User: The target is an isochorismatase-like domain-containing protein: MTKQALIIIDIQNDYFKGGNMELFKPEATLENVLQLEQRFKKDNQPILYIQHINEDSNAGFFIEGTEGVELRKELNPSEKDDIIVKHYPNSFLDTNLQSKLKELDAEQLVICGMMTHMCIDSTTRAAAELGYQPILIEDATATRSLEYSENKVNAEQVQTSFIAALQAFAQVESTNTFLK

The starting binder is a nanobody: EVQLVESGGGLVQPGGSLRLSCAASGVTVGDYVTGWFRQAPGKGREFVATHGPEENDGRTNYADSVKGRFTISRDNAGNSVYLQMNSLRAEDTAVYYCLFLDLRGSGGFRPPAYWGQGTQVTVSS

What is the site like?

Reply: It consists mostly of target loops, including K17 to M21, G60, F61, H117 and R144, with helical residues such as N58 and E67 and strand residues such as E147. Numbering runs sequentially along each chain, not by an antibody scheme. The structures are computed, so every effect on binding is a prediction, not a measurement.

User: What does N56→S do in CDR2?

Reply: The ranking is about the same. Neither version has a reliable placement on the target, so there are no contacts to compare. The start remains the working design.

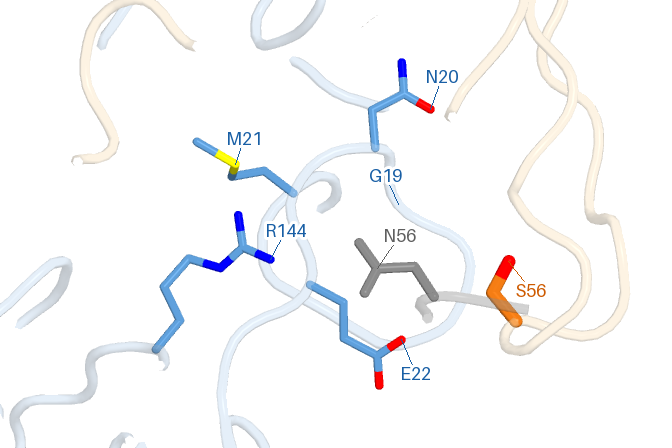
N56→S near target G19, N20 and E22, with the old side chain gray, the new one orange and target residues blue. Here and below, any dashes link polar atoms that lie close in one sampled model; the description keeps to bonds found in a majority of the models.

User: And T50→E + P53→A + D57→E, also in CDR2?

Reply: This ranks higher and becomes the working design. A defined pose appears, with binder E50 hydrogen-bonding to target N20 and binder E57 forming a salt bridge with target K17. Binder A53 has no stable contact. The longer glutamates plausibly reach these partners better, though no substitution is tested alone.

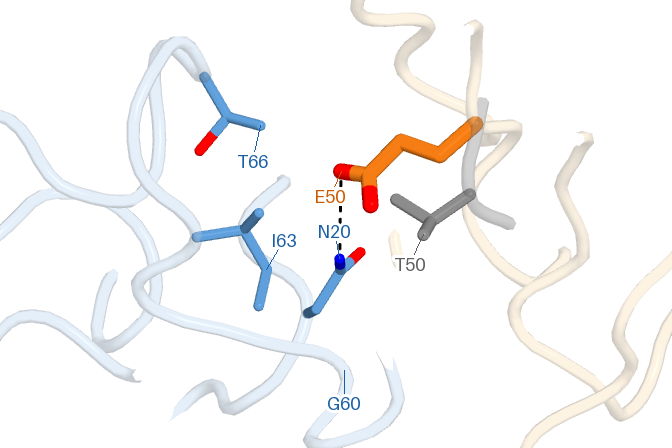
T50→E with target N20, G60, I63 and T66.

User: What about E55→Y + N56→S + G105→N, across CDR2 and CDR3?

Reply: It ranks higher, and all three carry forward. Binder N105 hydrogen-bonds to target E147, which glycine only grazed. Binder Y55 brushes target N20 and E22, while S56 gives up a hydrogen bond to the target's G19 backbone. Binder R59 gains one to the target's G18 backbone. The new polar contacts may outweigh the loss.

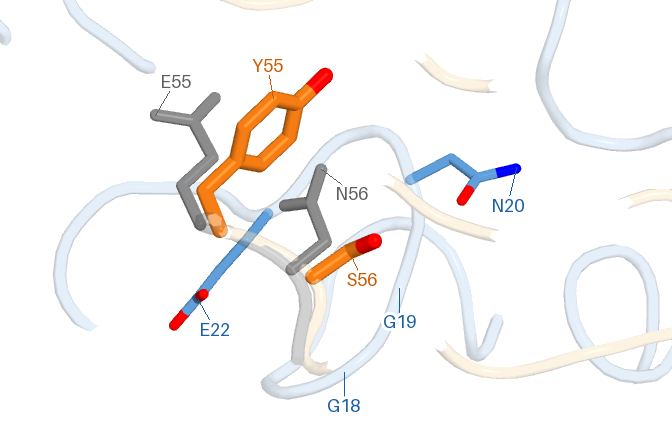
N56→S and E55→Y beside target G18, G19, N20 and E22.

User: How does V33→T + L101→F + S106→N fare, in CDR1 and CDR3?

Reply: It ranks far lower and is dropped. Binder T33 loosens valine's packing against target N20, and N106 loses target M21 while keeping a backbone bond to R144. Binder F101 spreads across target S57 to G60, so a broader contact need not mean a better design.

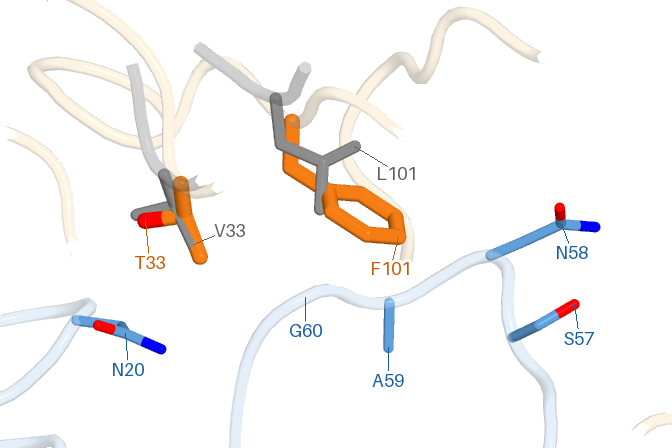
L101→F and V33→T with target N20 and S57 to G60.

User: What follows from E50→Y + L103→H + R104→Y, in CDR2 and CDR3?

Reply: The variant ranks far below the working design and has no dependable pose. It replaces binder E50, which bonds to target N20, and L103, which rests against target N20 and G60. Rings may fit poorly there, but the cause cannot be separated.

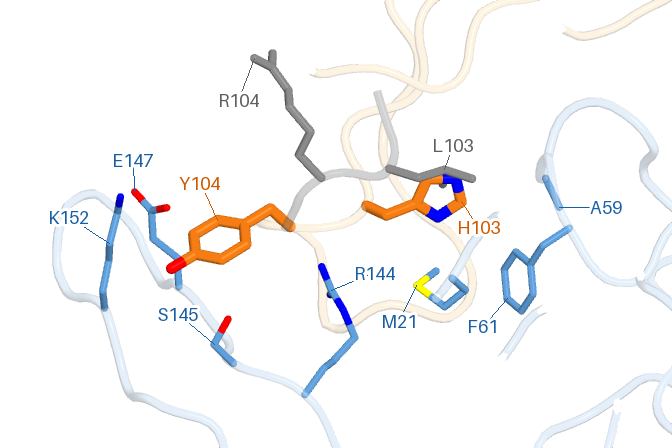
L103→H and R104→Y with target M21, F61 and R144.

User: And L101→V alone, in CDR3?

Reply: That ranks far higher and joins the working design. Leucine lay against target N58, whereas valine sits on target G60. Binder L103 adds packing with target M21 and F61, and framework W115 gains a hydrogen bond to target N58. The shorter side chain probably lets its neighbors settle closer, consistent with the poor showing of the variant carrying F101.

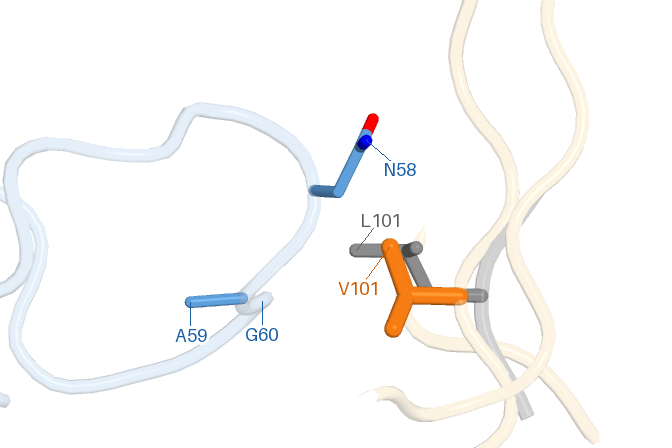
L101→V beside target N58, A59 and G60.

User: What does S56→D + R59→K + L103→I give?

Reply: A much lower ranking, with no trustworthy pose. Binder R59 had both a hydrogen bond to the target's G18 backbone and a salt bridge to target E67. Lysine keeps the charge but may not span both, and isoleucine branches differently from the well-packed binder L103. Even conservative substitutions alter geometry.

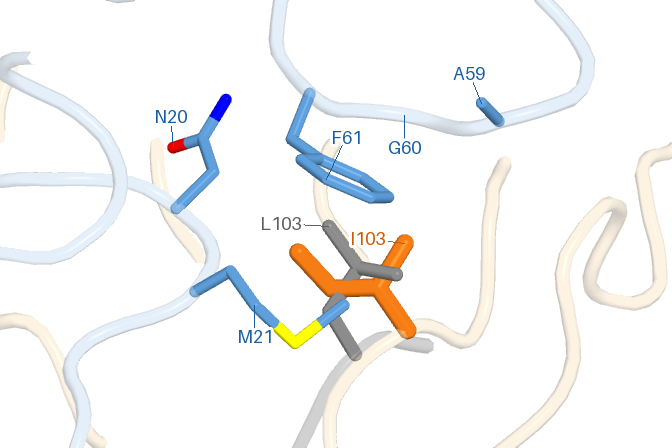
L103→I among target N20, M21, G60 and F61.

User: How about R104→E + P111→I + A113→M in CDR3?

Reply: This round ranks far lower. Binder E104 only skims target R144, as arginine did. Binder I111 adds target F61 to its A59 contact, and M113 stays on target N58. However, binder W115 loses target S57 and N58, and Y55 loses the hydrogen bond it now makes to the target's N20 backbone in the working design. Extra bulk may displace the binder.

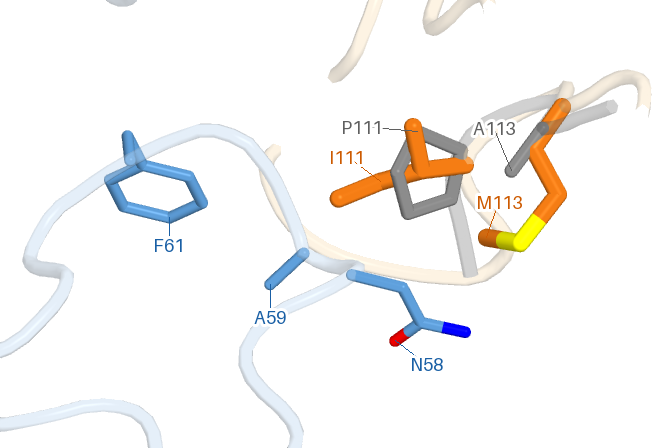
P111→I and A113→M with target N58, A59 and F61.

User: And E54→D + S56→Y + R104→S?

Reply: It also ranks much lower. Binder positions 54 and 104 make little or no contact either way. Binder Y56 packs against target E22, but its neighbors suffer: Y55 loses its bond to target N20, and E57 and R59 lose packing with target K17 and E67. The large ring may unseat CDR2.

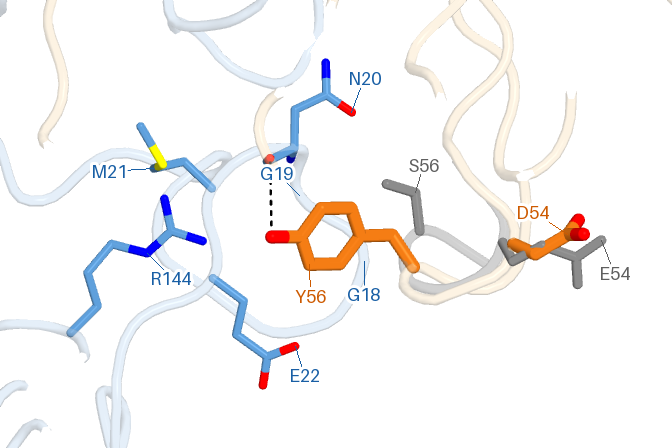
S56→Y and E54→D near target G18 to E22.

User: What happens with S56→G + L103→S + G108→R?

Reply: The design falls far lower, and its placement becomes uncertain. Serine is probably too small and polar to replace binder L103 against target M21 and F61. Arginine also puts bulk and charge where binder G108 lightly met target M21, F61, M115 and M118, all nonpolar.

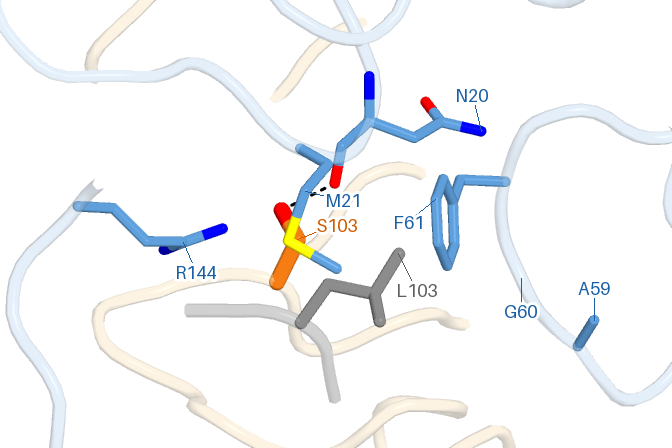
L103→S with target N20, M21, F61 and R144.

User: What about S56→R + G107→V + F109→L?

Reply: These rank far lower together. Binder R56 reaches target E22 but lies near target R144, a like charge. Binder V107 loses glycine's backbone hydrogen bond to target H117, perhaps because valine restricts the loop's shape. Binder L109 loses a faint contact with target M118.

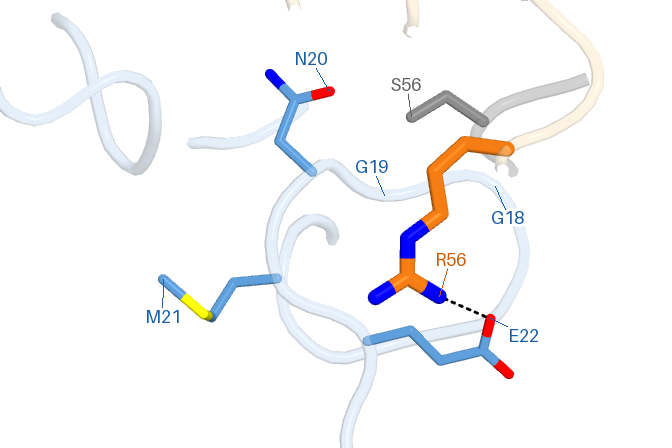
S56→R beside target G18 to E22.

User: Does R110→N in CDR3 matter?

Reply: The ranking is essentially unchanged, and the working design keeps R110. Neither side chain holds a lasting contact with the target, which may explain the tolerance.

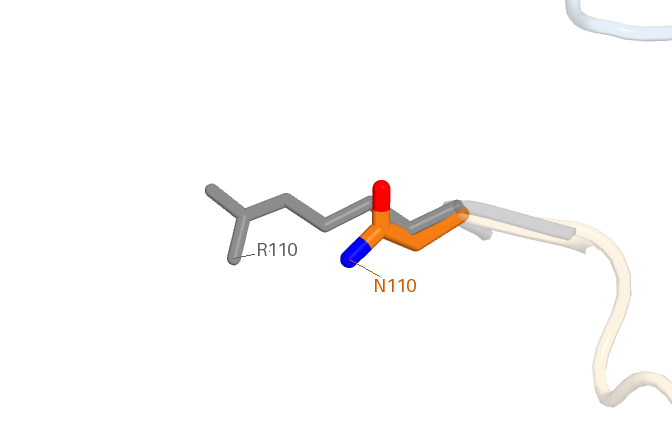
R110→N, with no target residue near enough to draw.

User: And G108→R by itself?

Reply: It ranks lower. The arginine finds no stable partner, and although binder V101 gains target N58, binder R59 loses its hold on target G18 and E67. A large charged group beside the nonpolar patch seems to shift the pose, with effects reaching CDR2.

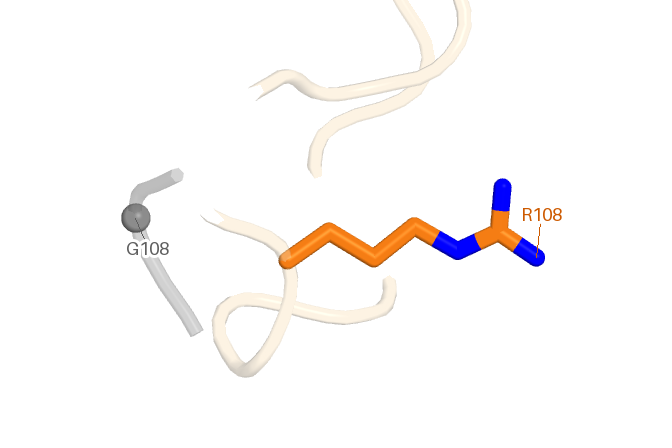
G108→R, with the old binder laid onto the new pose and no target residue near enough to draw.

User: How does V101→A + L103→I + F109→I compare?

Reply: It ranks far lower. Binder A101 only grazes target G60, and I103 keeps some packing but loses target N20 and the backbone bond to target R144. Binder I109 picks up target H52 and P89 while several CDR2 contacts disappear, suggesting a less favorable seating.

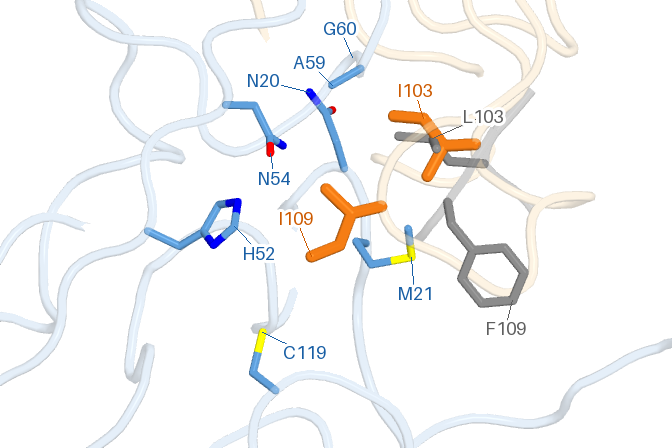
L103→I and F109→I with target N20, M21, H52 and G60.

User: What does V33→E + E50→T + N105→G do?

Reply: The result ranks much lower, without a reliable pose. Restoring the starting residues at binder 50 and 105 removes side chains that hydrogen-bond to target N20 and K152, the latter being N105's current partner. Binder E33 also puts a charge where valine packed against target N20. Any of these could contribute.

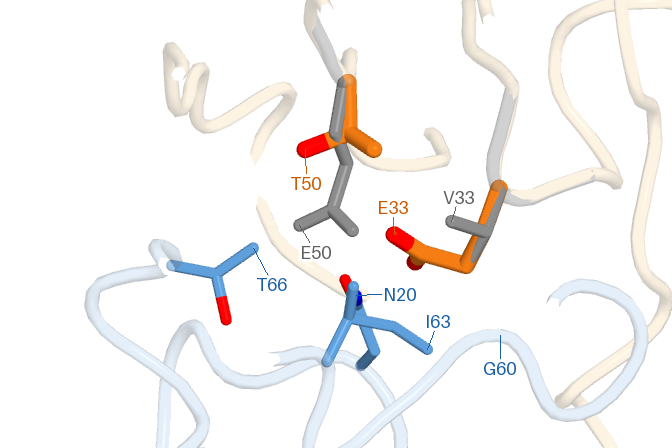
E50→T and V33→E laid onto the earlier design's pose, near target N20, G60, I63 and T66.

User: And E50→N + R59→L + P111→M?

Reply: Far lower than the working design. Binder N50 loses the hydrogen bond to target N20, possibly through shorter reach. Binder L59 still meets target G18, but its side chain can form neither arginine's hydrogen bond nor its salt bridge. Binder M111 trades target A59 for F61.

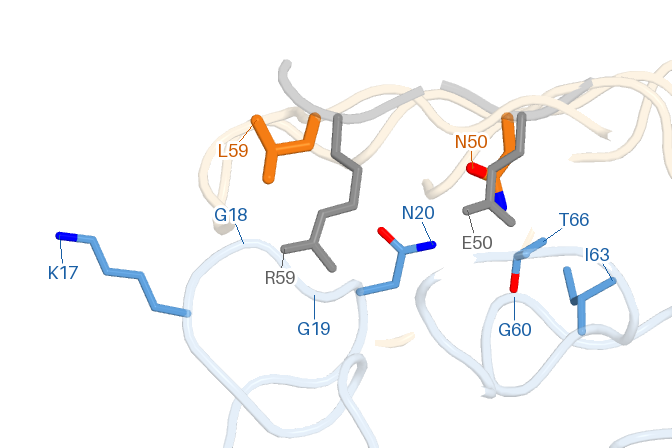
R59→L and E50→N with target G18, N20, G60 and I63.

User: What about Y55→F?

Reply: It ranks about level, so Y55 stays. Removing the hydroxyl loses the hydrogen bond to the target's N20 backbone, leaving a light touch. That bond apparently contributes little, so its loss alone is unlikely to explain the earlier drops.

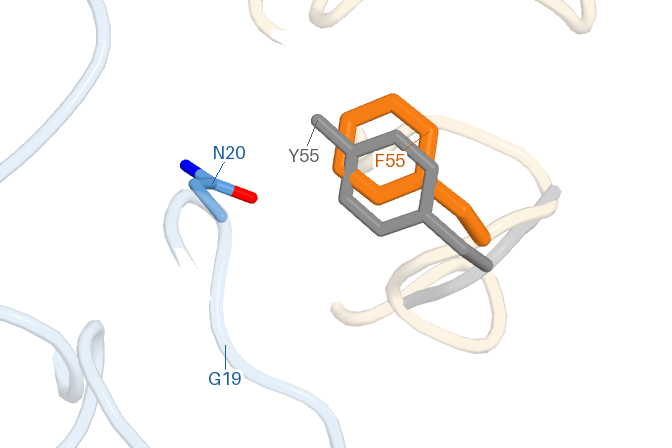
Y55→F beside target G19 and N20.

User: Which design is best overall?

Reply: The one carrying T50→E + P53→A + E55→Y + N56→S + D57→E + L101→V + G105→N. It ranks far higher than the start and has a confidently predicted interface.

Its sequence is: EVQLVESGGGLVQPGGSLRLSCAASGVTVGDYVTGWFRQAPGKGREFVAEHGAEYSEGRTNYADSVKGRFTISRDNAGNSVYLQMNSLRAEDTAVYYCLFVDLRNSGGFRPPAYWGQGTQVTVSS

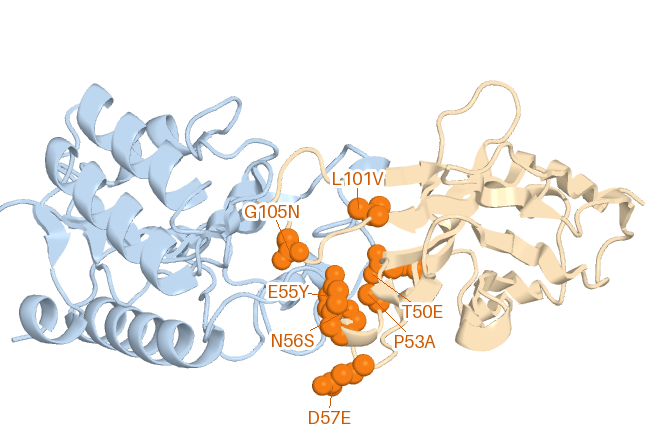
The final complex, with the target pale blue, the binder pale orange and side chains that differ from the start as orange spheres.

User: What does this target want from a binder?

Reply: The predictions favor long, charged side chains in CDR2: E50 for target N20, E57 for target K17, and R59 for target G18 and E67. In CDR3 they favor closely fitted nonpolar ones, with compact V101 on target G60 and L103 against target M21 and F61. Binder N105 offers an amide to target K152, while the backbones of L103, S106 and G107 bond to target R144 or H117. Binder V33 covers target N20, and framework F37, F47, N61 and W115 extend the interface along the target's S57 to E67 stretch.

The clearest evidence, from single substitutions, supports valine over leucine at binder 101 and glycine over arginine at 108, with asparagine tolerated at 110 and phenylalanine at 55. The combined rounds suggest, less certainly, avoiding bulk at binder 56, 107, 111 and 113, and leaving E50, R59 and L103 in place.